Side-chain replacements in a minibinder against a hemerythrin-like protein

The target is a hemerythrin-like domain-containing protein from Vibrionaceae.

Target sequence: MMLDSIHTEHGYINRLLNILQQKLDAIENGRTVNYSLIKDIVEYLQQYAEHCHHPKEDILYRYYQSHYAKNGDMQSLEQEHHQLAQLTAEFADTVEMVLMDAVIPLDIFAEKLNVFVARQKAHLEFEEKNIFPLIRRDFTAEDWVAVSKELHVYQDDPLFGEHVDARYQKLSEHIST

Starting binder sequence: GAEATLRDYYRRKRRYKQNKRFEARLIEKKRKTGSGGLIVMYTDRLRLIRSFMRATRRRKRRLKRKYRRLLREQ

Backbone model:
């Protein structure tokens, strides 16, 4: 079922966000962190979660609203996907600047990392708690057939899928240990 | 103390110089690009790094004044 796949992807995203939380905790305790690892996580979230994950959710939200009821929270979530893409791009840019030898005050970097992690986690939690139960309650078998046809336009996950993309090999090894 | 203030001043001076070098690289990259999207990105990065450089310069000036004051009080 499409919703189970999206839930599984939330698990993947949460694992990465927990690693970022660990890096935030390290910075706050005066320890150095691997900025290249942070870059790889953020790049995955920017390129593949935003390209594949959010579009699937937007399909569900648009379908529900056209066949059942307009929903202000679903409209807000679609807009929030855009805001999260902007937040991710801005944080990715900050990480890239550090990797290119810019000196960014650690309290500023930690704040940006905290906002990034907190916003992403809150978004996932809201979807799981408040939105997915409505879809699970209301969708019929015919509804799932209809939305599943649009699923065919989205790519397999290059980090958590069967074959890990070479660009994510180091990240995959880190999250396996 | 005066010694600690001077150490902090030189730390800030090094950070300023590092970001000044970074700024120069961004200016050159912005000048060379023909992409509107990259121009926006480099402009945003320049604005950010310049704000850090300004804050660092202000802190350096305060530390230098503090150091001079502490020396007079000895």
């Amino acid at each position: 079922m499409m919703l189970d796949s999206i839930h599984t992807e939330h698990g993947y995203i949460n694992r990465l966000l927990n690693i970022l939380q660990q890096k935030l905790d390290a910075i706050e305790n005066g320890r150095t962190v691997n900025y290249s690892l942070i870059k790889d996580i953020v790049e995955y979230l920017q390129q593949y979660a935003e390209h594949c994950h959010h579009p699937k959710e937007d399909i569900l939200y648009r379908y529900y609203q056209s066949h059942y009821a307009k929903n202000g929270d679903m409209q807000s979530l679609e807009q929030e996907h855009h805001q999260l893409a902007q937040l991710t791009a801005e944080f990715a840019d900050t990480v890239e600047m550090v990797l290119m030898d810019a000196v960014i005050p650690l309290d500023i970097f930690a704040e940006k990392l905290n906002v990034f992690v907190a916003r992403q986690k809150a978004h996932l939690e809201f979807e799981e708690k408040n939105i997915f139960p409505l879809i699970r309650r209301d969708f019929t078998a015919e509804d799932w057939v209809a939305v599943s046809k649009e699923l065919h336009v989205y790519q397999d996950d290059p980090l958590f899928g069967e074959h890990v993309d070479a660009r994510y090999q180091k990240l995959s090894e880190h999250i396996s240990t | 103390g005066a010694e600690a203030t001077l150490r902090d001043y030189y730390r800030r001076k090094r950070r300023y110089k590092q970001n000044k070098r970074f700024e120069a690289r961004l200016i050159e990259k912005k000048r060379k690009t023909g992409s509107g999207g990259l121009i926006v990105m480099y402009t945003d990065r320049l604005r950010l790094i310049r704000s850090f450089m300004r804050a660092t310069r202000r802190r350096k000036r305060r530390l230098k004044r503090k150091y001079r004051r502490l020396l007079r009080e000895q």

All structures and binding outcomes here are computer predictions, not laboratory measurements.

With the starting binder as the baseline, does the R45N mutant enhance binding to the target?

Result: No, it greatly reduces predicted binding. R45, on the binder's second helix, forms a salt bridge with target D93 and lies against both D93 and M97. With asparagine there, the binder cannot be placed reliably. A short, neutral side chain probably supplies neither the reach nor the charge this site needs.

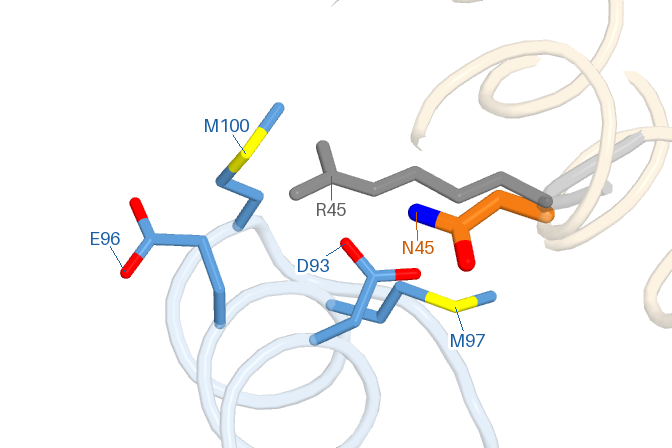
R45N laid onto the baseline's pose near target D93, E96, M97 and M100, with the old side chain gray, the new one orange and target residues blue. Only one of the repeated predictions is pictured each time, with dashes for its possible hydrogen bonds; a bond that most other predictions lack is treated as absent in the text.

Is the R25L replacement likely to hurt the interaction with the target?

Result: Yes, it is expected to hurt badly. R25, on the binder's first helix, donates a hydrogen bond to the backbone of target M100. Leucine's side chain has no donor, which may be why the mutant finds no dependable binding position.

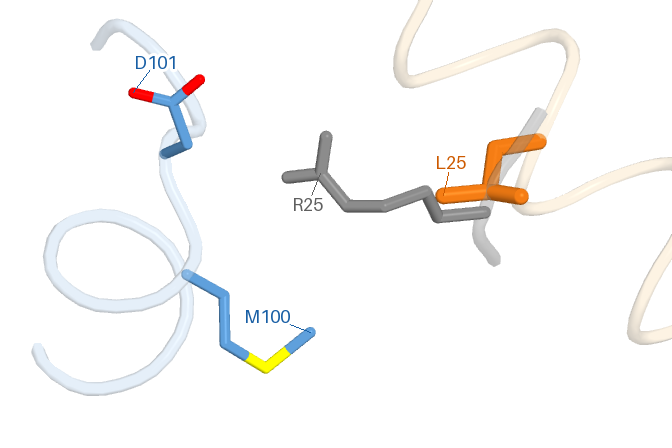
R25L beside target M100 and D101.

Does R25H improve binding to the target?

Result: No, it makes predicted binding far worse. The modelled complex is too uncertain to show what histidine touches. It can donate a hydrogen bond, but it is shorter than arginine and mostly uncharged, so it may be a poor partner for the backbone of target M100.

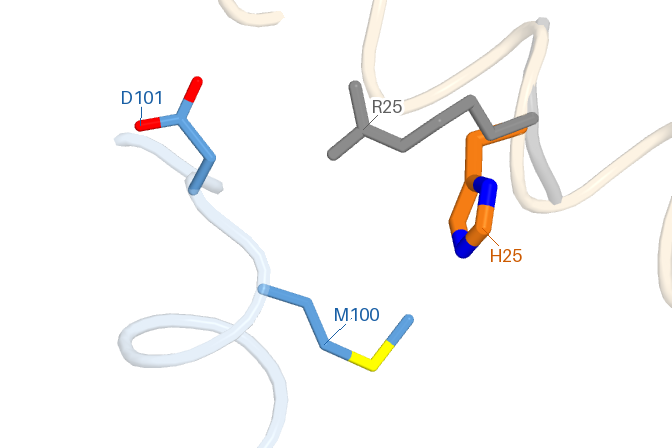
R25H laid onto the baseline's pose, with target M100 and D101.

What is the binding outcome of L48I?

Result: A predicted reduction. L48, on the binder's second helix, rests against target M97, whereas the mutant has no trustworthy docked arrangement. Isoleucine is equally large and nonpolar but branches closer to the backbone, suggesting that shape matters here.

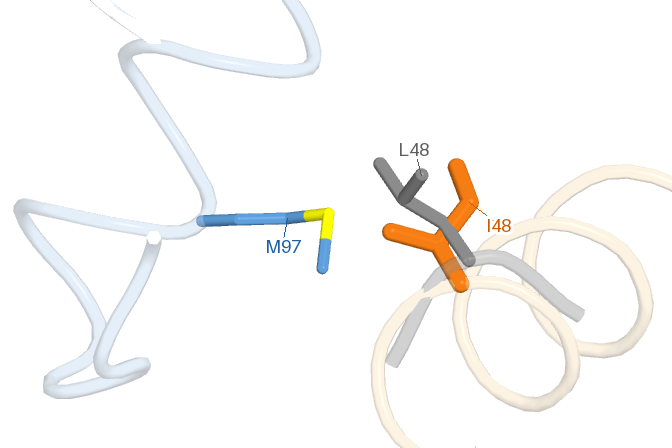
L48I beside target M97.

Is the R25P mutant worth pursuing for binding?

Result: No, it is predicted to bind far worse. Proline cannot reproduce arginine's hydrogen bond to target M100 and may also distort the binder's first helix, although no reliable complex emerges to show this. The baseline keeps R25.

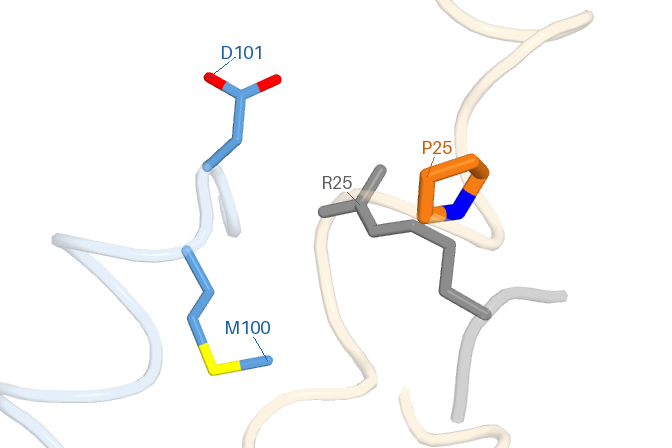
R25P laid onto the baseline's pose, with target M100 and D101.

Up, down or flat: how does M53I affect binding?

Result: Sharply down, in the prediction. M53, on the binder's second helix, has no lasting contact with the target, and the mutant's placement is uncertain, so contacts do not explain the loss. Methionine may help support the binder's own fold.

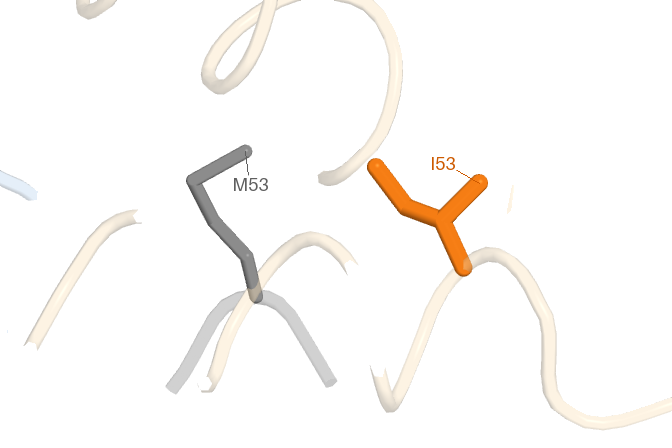
M53I laid onto the baseline's pose, with no target residue close enough to draw.

Does the F22L mutant enhance binding to the target?

Result: No, it strongly reduces computed binding. F22, on the binder's first helix, nestles among target M97, M100 and A102. Leucine leaves the binder without a well-defined position, perhaps because it cannot cover this nonpolar patch as a broad aromatic ring does.

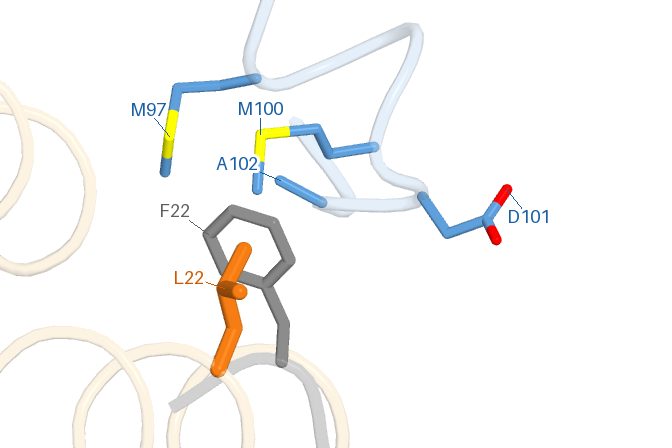
F22L with target M97, M100, D101 and A102.

Is S51E likely to hurt the interaction with the target?

Result: No, it is predicted to help greatly. S51, on the binder's second helix, makes no consistent target contact. The longer glutamate reaches target I108 and forms a salt bridge with target K112, so length and charge plausibly both contribute. Elsewhere, binder R47 pairs with target E90, binder L48 meets that same residue, and binder F22 touches target D101. Binder R25 gives up its hydrogen bond to target M100, so that bond alone may not explain the earlier losses at position 25. The S51E mutant becomes the baseline.

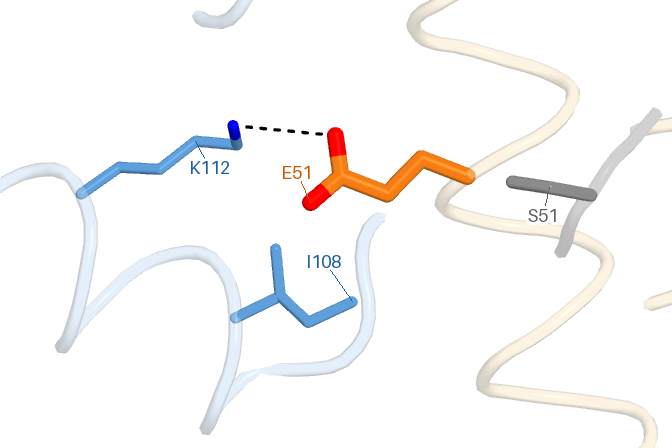
S51E beside target I108 and K112.

Does N19L improve binding to the target?

Result: No, it makes modelled binding much worse. N19, on the binder's first helix, touches target V103 and hydrogen-bonds to its backbone. The leucine mutant yields no convincing complex. Backbone groups in a loop often need a polar partner, which leucine's side chain cannot provide.

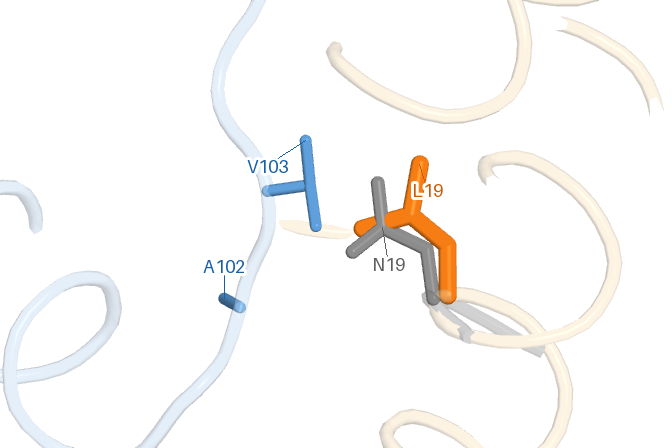
N19L laid onto the baseline's pose, with target A102 and V103.

What is the binding outcome of R47A?

Result: No meaningful shift is predicted. Alanine removes the salt bridge from this second-helix position to target E90 and makes no stable contact of its own. Binder L48 also leaves target E90, and binder E51 loses its bridge to target K112. These charge pairs therefore seem dispensable, and the benefit of S51E probably involves more than its salt bridge. The baseline keeps R47.

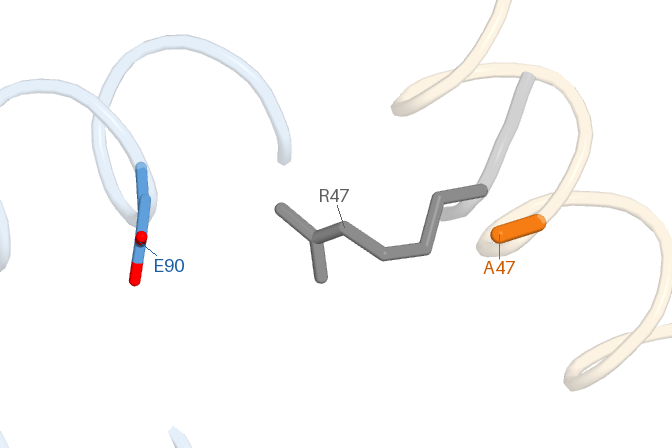
R47A beside target E90.

Is the R15N mutant worth pursuing for binding?

Result: Yes, it is predicted to bind better. At this position on the binder's first helix, arginine and asparagine both lie against target V103, so the contacts leave the gain unexplained. A shorter side chain, or the removal of positive charge, may suit the site. R15N joins S51E in the baseline.

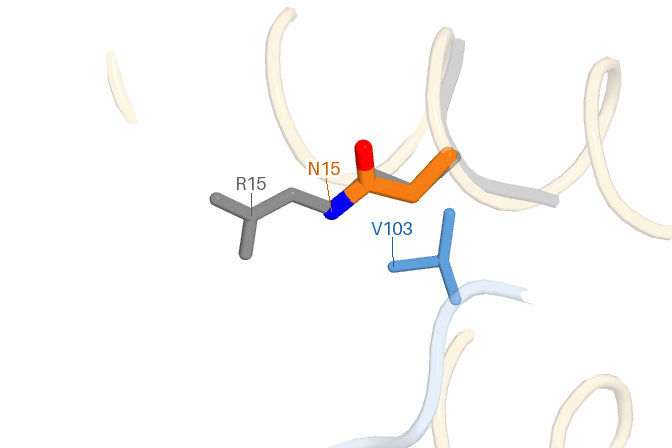
R15N beside target V103.

Up, down or flat: how does N15E affect binding?

Result: Flat, as computed. Glutamate keeps the contact that asparagine makes with target V103. Since neutral and acidic side chains fare alike, the earlier gain may owe more to removing arginine than to anything special about asparagine. The baseline keeps N15.

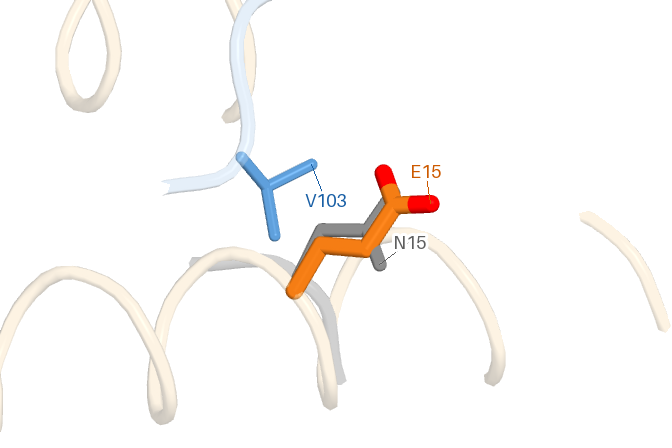
N15E beside target V103.

Does the F22V mutant enhance binding to the target?

Result: No, it reduces predicted binding. In this baseline, binder F22 spans target M97, M100, D101 and A102, while valine reaches only D101 and A102. A new salt bridge between binder R25 and target D101 apparently does not make up for losing the methionines. As with F22L, a smaller nonpolar side chain seems insufficient.

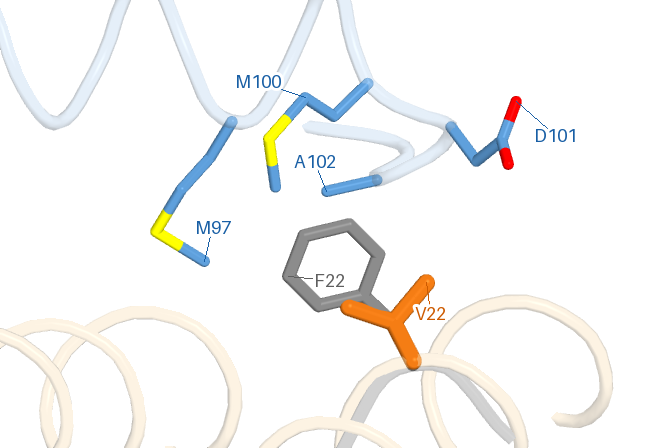
F22V with target M97, M100, D101 and A102.

Is F52L likely to hurt the interaction with the target?

Result: Yes, a large loss is expected. F52, on the binder's second helix, covers target A102, I104, P105 and I108, of which leucine retains only I104. Binder I49 also loses target A102, and binder E51 loses its bridge to target K112. Binder Q18 and R25 gain hydrogen bonds to target D101 and the M100 backbone, respectively, and binder D44 no longer sits close to the like-charged target D93. The lost nonpolar packing probably outweighs these compensations, and F52 stays.

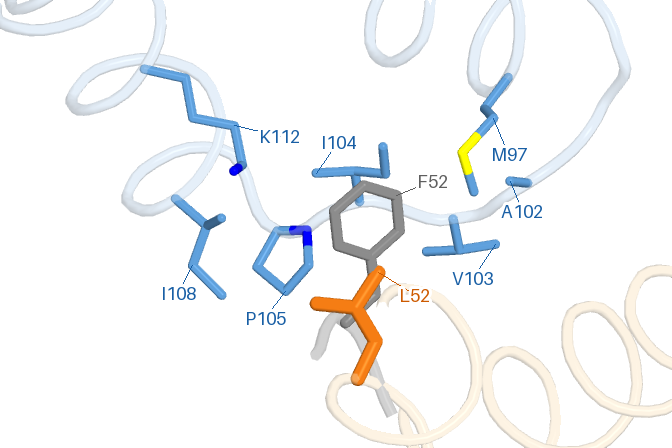
F52L with target residues including A102, I104, P105 and I108.

Does R59I improve binding to the target?

Result: Yes, predicted binding improves. R59, on the binder's second helix, has no persistent target contact, whereas isoleucine settles against target P105 as binder F52 loses touch with it. A nonpolar side chain suits the proline ring and plausibly extends the hydrophobic interface along the helix. R59I is carried into the baseline.

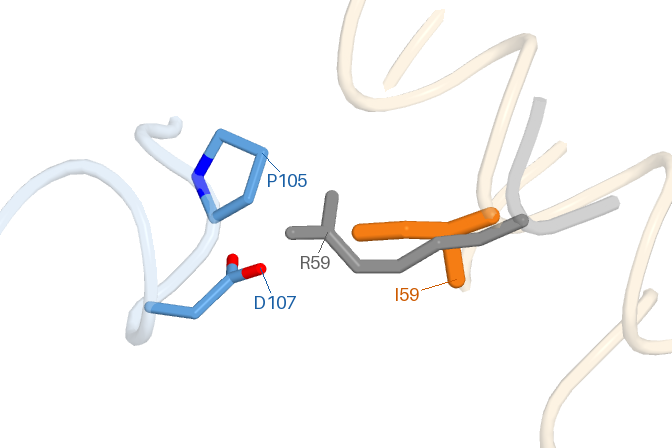
R59I beside target P105 and D107.

The highest-ranked design in the series is R15N+S51E+R59I, which has a confidently modelled interface and is predicted to bind far better than the starting binder.

Final binder sequence: GAEATLRDYYRRKRNYKQNKRFEARLIEKKRKTGSGGLIVMYTDRLRLIREFMRATRRIKRRLKRKYRRLLREQ

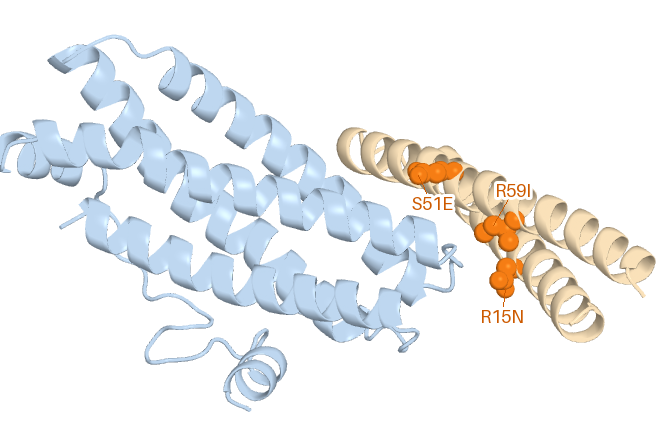
The whole final complex, with the target pale blue, the binder pale orange and the side chains that differ from the start shown as orange spheres.

The predictions favor a binder that covers the target's largely nonpolar surface from M97 through the loop to I108. Phenylalanines at binder positions 22 and 52 appear to carry much of this packing, supported by binder L48 and I49 against target M97 and binder I59 against target P105. Polar groups complete the fit: binder Q18 and N19 hydrogen-bond to the loop's backbone, and binder R45 pairs with target D93. Glutamate is favored over serine at binder position 51, near target K112, and asparagine or glutamate over arginine at position 15, while position 47 tolerates alanine.

The same predictions argue against shrinking either of those binder phenylalanines, making N19 nonpolar or trading R45 for a short, neutral residue. They also favor keeping R25 and avoiding isoleucine at binder positions 48 and 53, even though M53 has no steady partner on the target.